# A nanobody against an Ecp2 domain protein

The starting design is a nanobody (VHH) with no reliably predicted way of sitting on its target, an Ecp2 effector protein domain-containing protein from the sordariomyceta fungi. The target sequence may be a single domain of that protein.

Target: MQFWALLTAVMATVVSAFPLEAAEDTGVTFYEHVNFAGYHYTIPSINRCWPMPQTISQKVSSVRFSRSGVSCAVFRNRSCLPPVLYAGIRETIRDLHLIGIGDEVGSVFCSGINRDDALNEEWLDGWL

Starting nanobody: EVQLVESGGGLVQAGGSLRLSCVASGISLKNSLVAWYRQPPGNERDWVATIFGDDTNYADSVKGRFTVSRDNAKNTLYLQMNSLEPEDTATYYCWDLIRDIWGQGTLVTVSS

Structure prediction before any mutation:
């Protein structure tokens, strides 16, 4: 009687079947306040433009990288259009005001920068 | 290591055309965010054009005259410059915005 709607809900057993949603957490998270506080947004994937959610657009004050091998360019507009606000962000920054871009980020484009892009693998390493 | 190398600059008369190339090594330009900038003598670098994926954007001063394109098989970015004017005189650079890597530049001189 229960149907297989559970084919959709039960990831409780976790990795029962390969979930359709790949775990492509980029490890790049933008925060409303300095020191990783307030509302936050982890970008869903690399190699495309992601606008900041309205909740933190133009409020972003810190960024956390939970893995290496990813570099980002950020823009004031929401469409990753020049001029670039800051290029080559590749490490955690606790206070974006210290590099002159606090409260200015409206969009981001990230990509892999090292030889092999092991985004998911490095994510696991970052947690270990 | 990662390298961007521009070429194709030179002396050209106003109204003429040039095509610049930016050859990348150590990275793939496919799916990168790459731009052309130029630095006129004695001035700051100015944005010219950007390409990522199939999306291109141009500074107002070059729209309709310049075209950016990419050849993924050659890992090369191009800037086709038509109807050149003396104000286009500059050193032209390609820039990978994601990795913050610049080429060394190629000089374009447009004579009147």
């Amino acid at each position: 009687m229960q149907f297989w709607a559970l084919l959709t809900a039960v990831m409780a057993t976790v990795v029962s079947a390969f979930p359709l949603e790949a775990a492509e957490d980029t490890g790049v998270t933008f925060y409303e306040h300095v020191n990783f506080a307030g509302y936050h947004y982890t970008i869903p994937s690399i190699n495309r433009c992601w606008p900041m959610p309205q909740t933190i657009s133009q409020k972003v004050s810190s960024v956390r990288f939970s893995r290496s091998g990813v570099s980002c360019a950020v823009f004031r507009n929401r469409s990753c259009l020049p001029p670039v606000l800051y290029a080559g962000i590749r490490e955690t920054i606790r206070d974006l005001h210290l590099i002159g871009i606090g409260d200015e980020v409206g969009s981001v484009f990230c990509s892999g920068i090292n030889r092999d892009d092991a985004l998911n693998e490095e994510w696991l390493d970052g947690w270990l | 290591e990662v390298q961007l190398v521009e070429s194709g600059g030179g002396l050209v008369q106003a109204g003429g055309s040039l095509r610049l190339s930016c050859v990348a090594s150590g990275i793939s330009l496919k799916n990168s965010l790459v731009a052309w900038y130029r630095q006129p003598p004695g001035n700051e670098r100015d944005w010219v054009a950007t390409i990522f994926g199939d999306d291109t954007n141009y500074a107002d001063s070059v729209k309709g005259r310049f075209t950016v394109s990419r050849d993924n098989a050659k890992n090369t970015l191009y800037l086709q410059m038509n109807s050149l004017e003396p104000e286009d005189t500059a050193t032209y650079y390609c820039w990978d915005l994601i990795r913050d890597i610049w080429g060394q530049g190629t000089l374009v001189t447009v004579s009147s």

Every structure and outcome here is computed, and none has been checked by experiment. Residues are numbered sequentially along each chain, not by an antibody scheme. Each design modifies the best one so far, the incumbent, and is compared with it. Changes are always in the binder.

## The CDR3 loop and its CDR1 neighbor

With D100→E in CDR3, the modelled interface deteriorates. The side chain grows longer and keeps its negative charge. Neither version docks reliably, so there are no contacts to explain the loss.

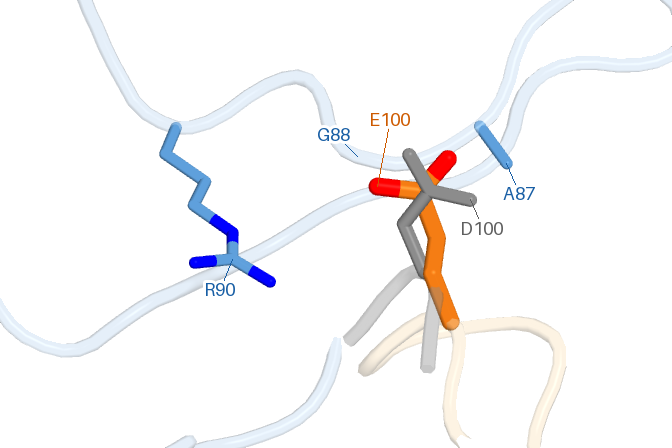
D100→E near target A87, G88 and R90, with the old side chain gray, the new one orange and target residues blue. The close-ups each come from a single predicted structure, whose polar contacts are dashed; the discussion ignores those that don't recur across predictions.

The next design makes I98→D, and the modelled interface deteriorates. A hydrophobic side chain becomes a short acid, which is generally costly to bury, but the placement remains too uncertain to confirm that reading.

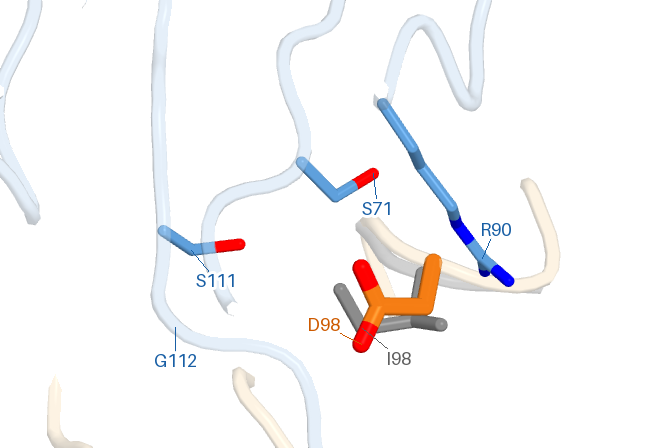
I98→D with target S71, R90, S111 and G112, the old binder overlaid on the new pose.

D100→Y also makes the modelled interface deteriorate. Trading the charge for a large aromatic ring leaves the nanobody without a defined binding site.

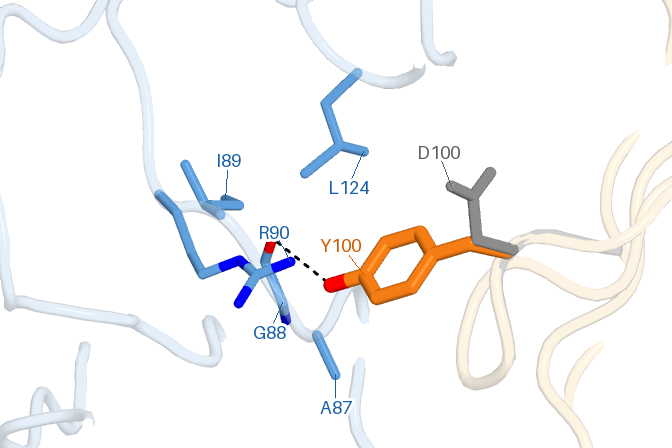
D100→Y with target A87, G88, I89, R90 and L124, the old binder overlaid on the new pose.

Under L97→R, the modelled interface deteriorates. A long, positive side chain replaces a nonpolar one in CDR3, and again no dependable contacts emerge.

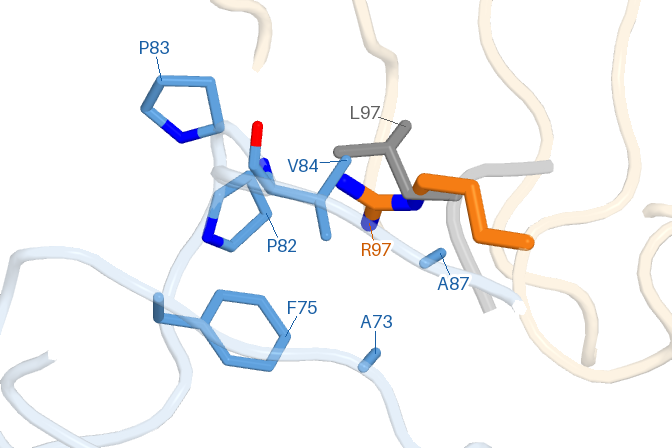
L97→R among target A73, F75, P82, P83, V84 and A87.

R99→P follows, and the modelled interface deteriorates. Proline removes a charge, restricts the backbone and cannot donate a backbone hydrogen bond. With the docking unresolved, the effects cannot be separated.

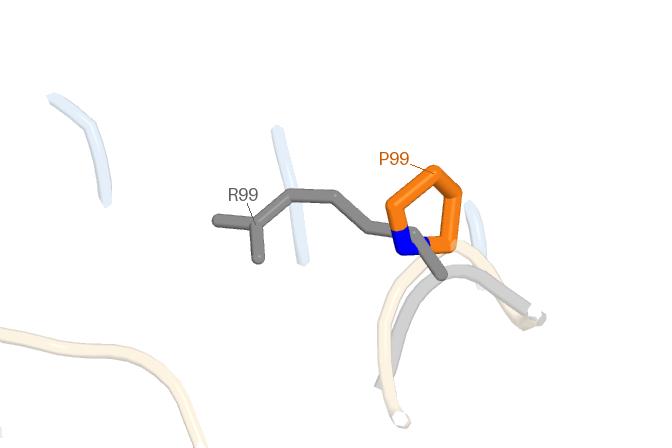
R99→P, the old binder overlaid on the new pose, with no target residue close enough to draw.

When I98→F is paired with D100→E, the modelled interface deteriorates. The glutamate is already unfavorable alone, so this uncertainly placed design says little about the phenylalanine.

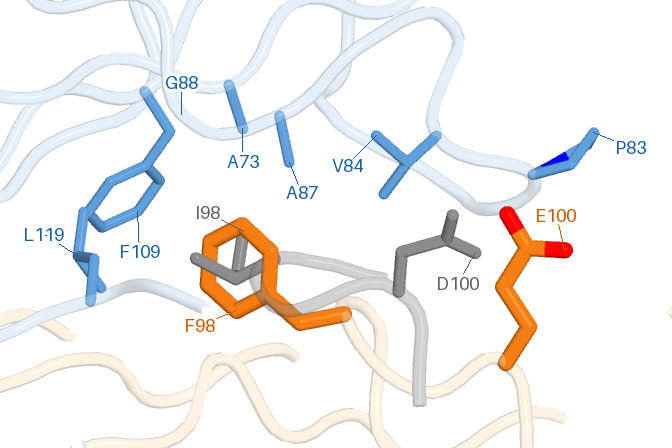
I98→F and D100→E with target A73, V84, A87, G88 and F109.

Combining L33→I in CDR1 with L97→N makes the modelled interface deteriorate. One change shifts a side chain's branch point and the other adds polarity, but no settled complex shows which matters. The starting design remains the incumbent.

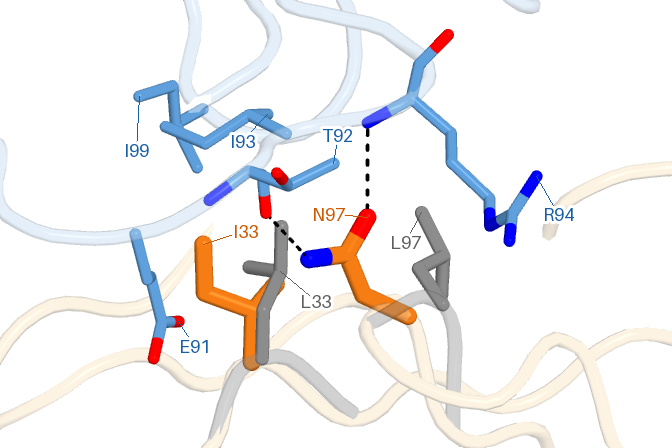
L33→I and L97→N with target E91, T92, I93, R94 and I99, the old binder overlaid on the new pose.

With R99→V and D100→N together, the modelled interface improves. The nanobody now has a credible placement, in which the backbone of its V99 hydrogen-bonds to target R90 and its N100 rests against target A87. Two charged side chains have become neutral, which may suit an approach to the small, nonpolar A87. Neither change can take the credit alone, and both carry forward in the new incumbent.

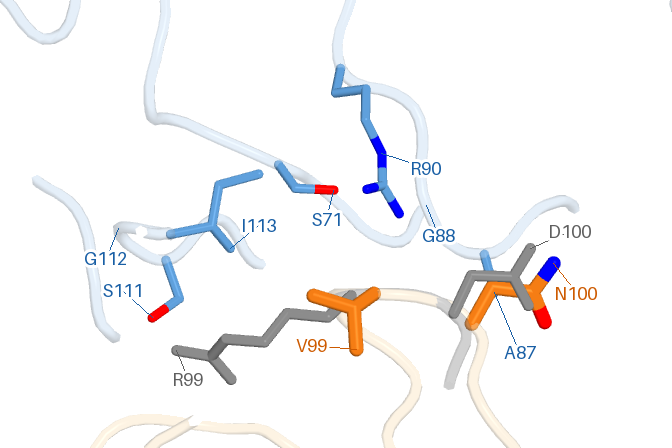
R99→V and D100→N with target S71, A87, G88, R90, S111 and I113.

The next pair is I98→Y with N100→S, and the modelled interface deteriorates sharply. In the incumbent, binder I98 lies against the target's strand residues S71, F109 and S111, and its backbone hydrogen-bonds to S71. The new design loses its defined placement altogether. Tyrosine may be too bulky for that spot, though the serine could also contribute.

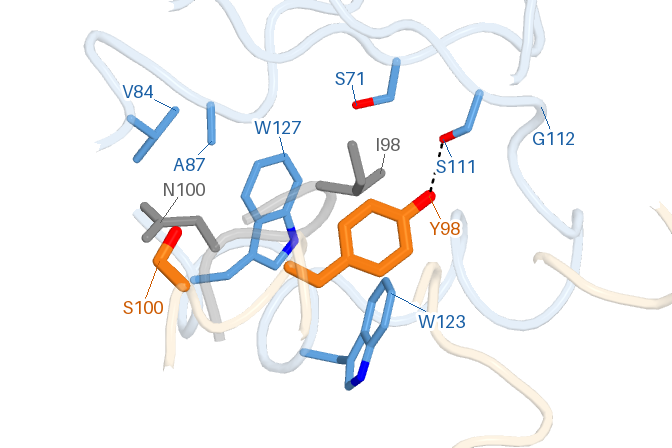
I98→Y and N100→S with target S71, V84, A87, S111 and G112.

## CDR2 and the target's strands

F52→A in CDR2 makes the modelled interface improve substantially. Both side chains touch target F109, so that contact survives the loss of the ring, while binder I98 gains a contact with target C110. A plausible inference is that the smaller residue lets the nanobody settle more closely against this strand. A52 joins the incumbent.

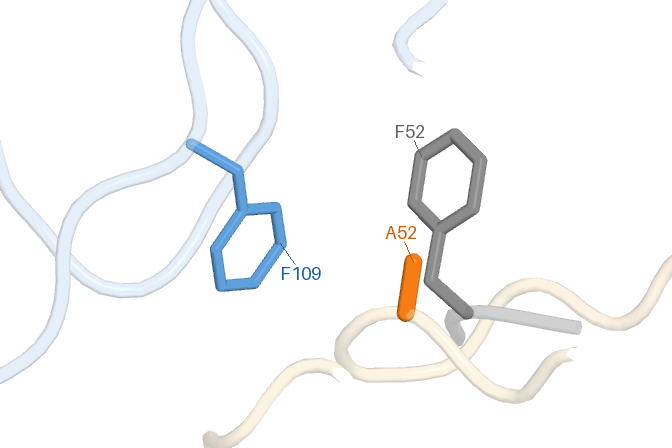
F52→A beside target F109.

## CDR3 around target V84 and R90

With L97→E and N100→R, the modelled interface deteriorates severely. Binder L97 lies against target F75 and V84 and shares a backbone hydrogen bond with target G88, whereas E97 keeps only V84. Binder R100 still reaches target A87, but the nanobody docks differently. Charges probably suit this nonpolar patch poorly, although the blame cannot be divided between them.

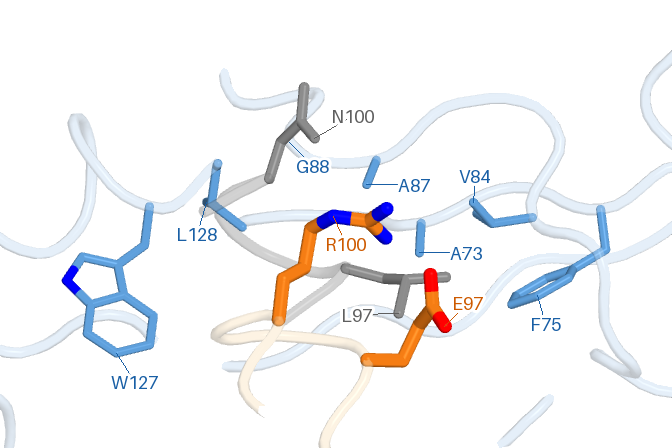
L97→E and N100→R with target A73, F75, V84, A87 and G88.

V99→R restores the original residue, and the modelled interface holds about level. Like valine, arginine makes the backbone hydrogen bond to target R90 and touches target I113. It adds a hydrogen bond to the backbone of target G112 and a salt bridge with target D117, with no net benefit, perhaps because exposed polar contacts compete with water.

The incumbent keeps V99. The result hints that D100→N matters more in the earlier pair, though A52 is now present too.

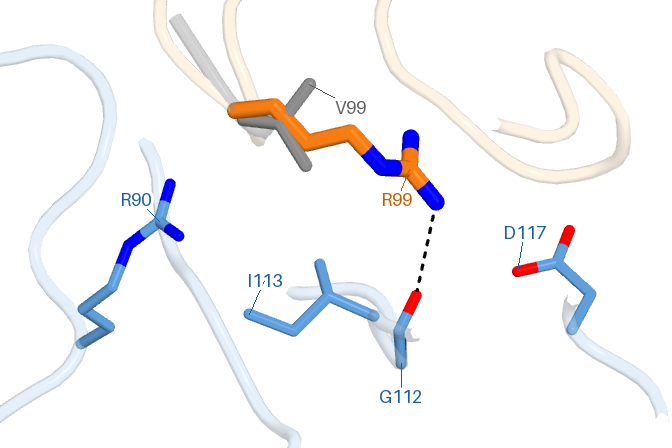
V99→R with target R90, G112, I113 and D117.

On making L97→I, the modelled interface improves. Isoleucine keeps the contact with target V84 but gives up target F75 and the backbone bond to target G88. Elsewhere, binder T50 in CDR2 comes against target P82. Branching nearer the backbone may reseat the loop while keeping it hydrophobic, but the contacts alone do not account for the gain. I97 carries forward.

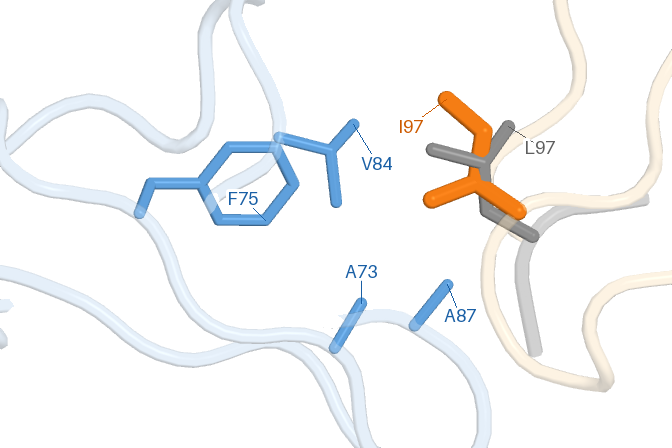
L97→I with target A73, F75, V84 and A87.

## The strand surface around target F109

I98→Q makes the modelled interface deteriorate markedly. Glutamine keeps the backbone bond to target S71, still touches target F109 and S111, and adds hydrogen bonds to S111 and the F109 backbone. It loses the packing against target S71 and C110. Binder N31 also loses its backbone hydrogen bond to target S111, and binder T50 leaves target P82. The new bonds may not repay the cost of burying a polar amide.

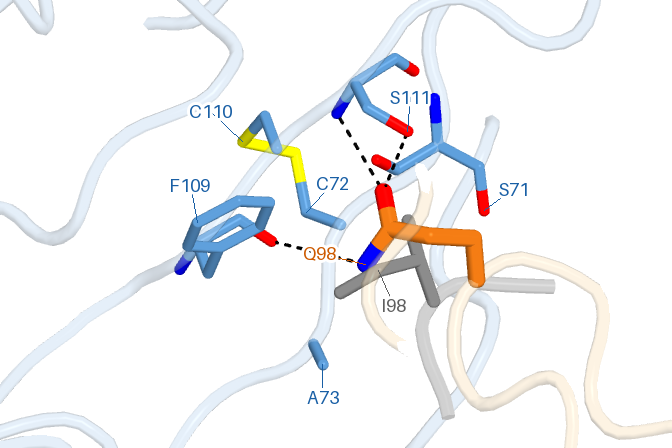
I98→Q with target S71, C72, A73, F109, C110 and S111.

After A52→V, the modelled interface deteriorates steeply. Valine still meets target F109, but binder T50 loses target P82. Since alanine outperforms both valine and phenylalanine, space here appears tight, and even a modest branch may hold CDR2 away from the target.

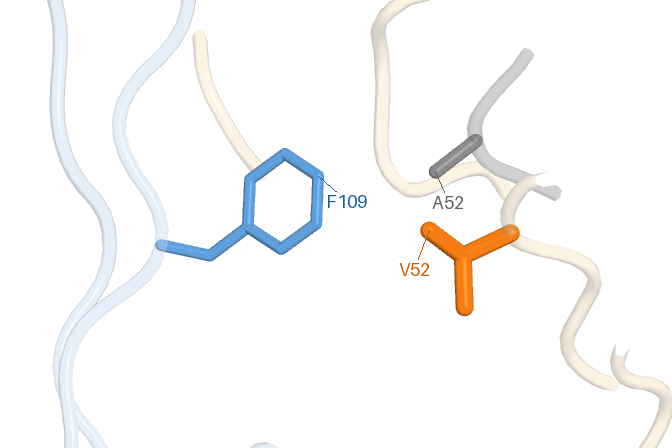
A52→V beside target F109.

With I98→A, the modelled interface is essentially unchanged. Alanine retains the backbone bond to target S71 and the contacts with target F109 and C110, while giving up packing against target S71 and S111. The binder's N31 and T50 contacts disappear just as they do with glutamine, so their loss is unlikely to explain the steep declines with Q98 or V52. Being nonpolar seems to matter more at position 98 than filling the space. The incumbent keeps I98.

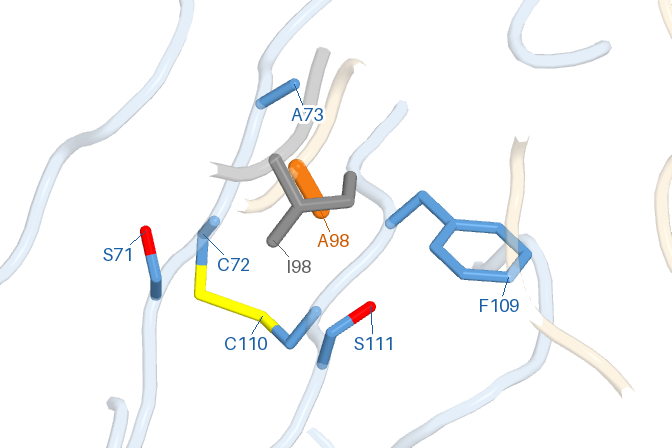
I98→A with target S71, C72, A73, F109, C110 and S111.

## CDR1 and the edges of the site

Pairing I27→S in CDR1 with I98→K makes the modelled interface deteriorate heavily. The nanobody can no longer be placed with confidence. Binder I27 only grazes the target loop at N114, R115 and D116, whereas binder I98 sits on the strands. That makes lysine the likelier cause, though this design does not isolate it.

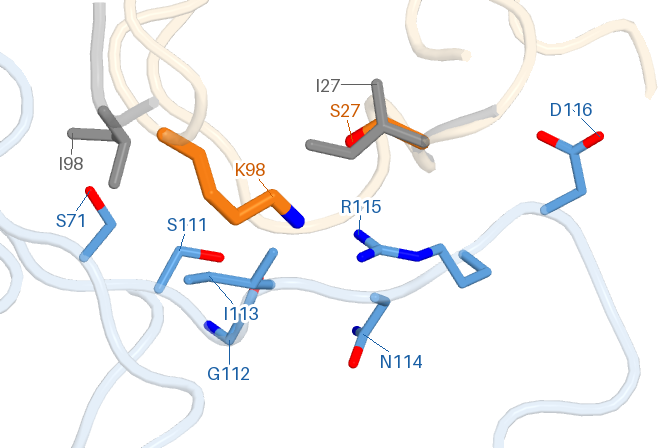
I27→S and I98→K with target S71, S111, N114, R115 and D116, the variant overlaid on the incumbent's pose.

With N100→P, the modelled interface deteriorates. Proline still touches target A87, but the nanobody shifts, so that binder W95 loses target A87 and binder I98 loses target C110. The constrained backbone probably disturbs CDR3 on both sides of its footprint.

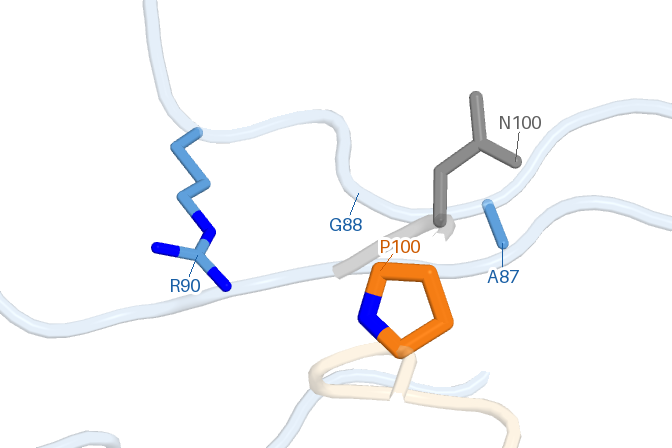
N100→P with target A87, G88 and R90.

## The whole interface

The best design carries F52→A, L97→I, R99→V and D100→N. Its modelled interface improves greatly on the start and is predicted with confidence.

Best design: EVQLVESGGGLVQAGGSLRLSCVASGISLKNSLVAWYRQPPGNERDWVATIAGDDTNYADSVKGRFTVSRDNAKNTLYLQMNSLEPEDTATYYCWDIIVNIWGQGTLVTVSS

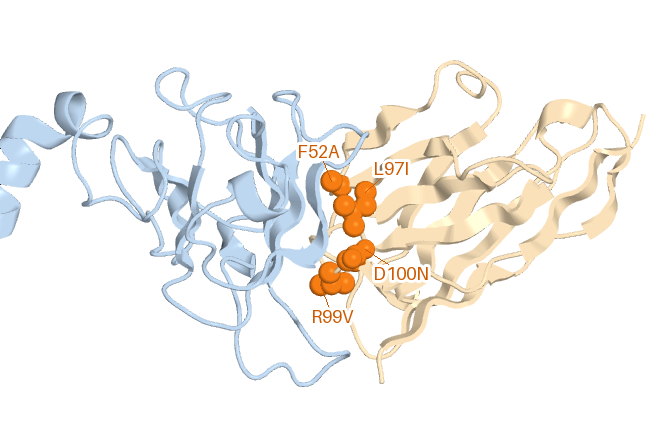
The final complex, with the target pale blue, the binder pale orange and the side chains that differ from the start shown as orange spheres.

The predictions favor a binder that covers two mostly nonpolar parts of this target. On the strands, binder I98 meets target S71, F109, C110 and S111, with binder L33 against target F75 and F109 and binder A52 against F109. Along the target's L81 to A87 stretch, binder N57 meets L81, W47 and T50 meet P82, W95 and I97 meet V84, and W95 and N100 meet A87. Hydrogen bonds from the backbones of binder N31, I98 and V99 reach target S111, S71 and R90, respectively. Several of these binder positions are never varied, so their preferences remain open.

Among those tested, the models favor a very small side chain at 52, a branched hydrophobe at 97, preferably isoleucine, and a nonpolar residue such as isoleucine or alanine at 98. Position 99 accepts valine or arginine, and neutral asparagine is the best-supported choice at 100. The predictions argue against bulk at 52, charge at 97, polar or charged groups at 98, and proline at 99 or 100. Aromatics at 98 look doubtful too, though they appear only in pairs. Extra hydrogen bonds and salt bridges bring no predicted gain here, and close nonpolar fit appears to be the better guide.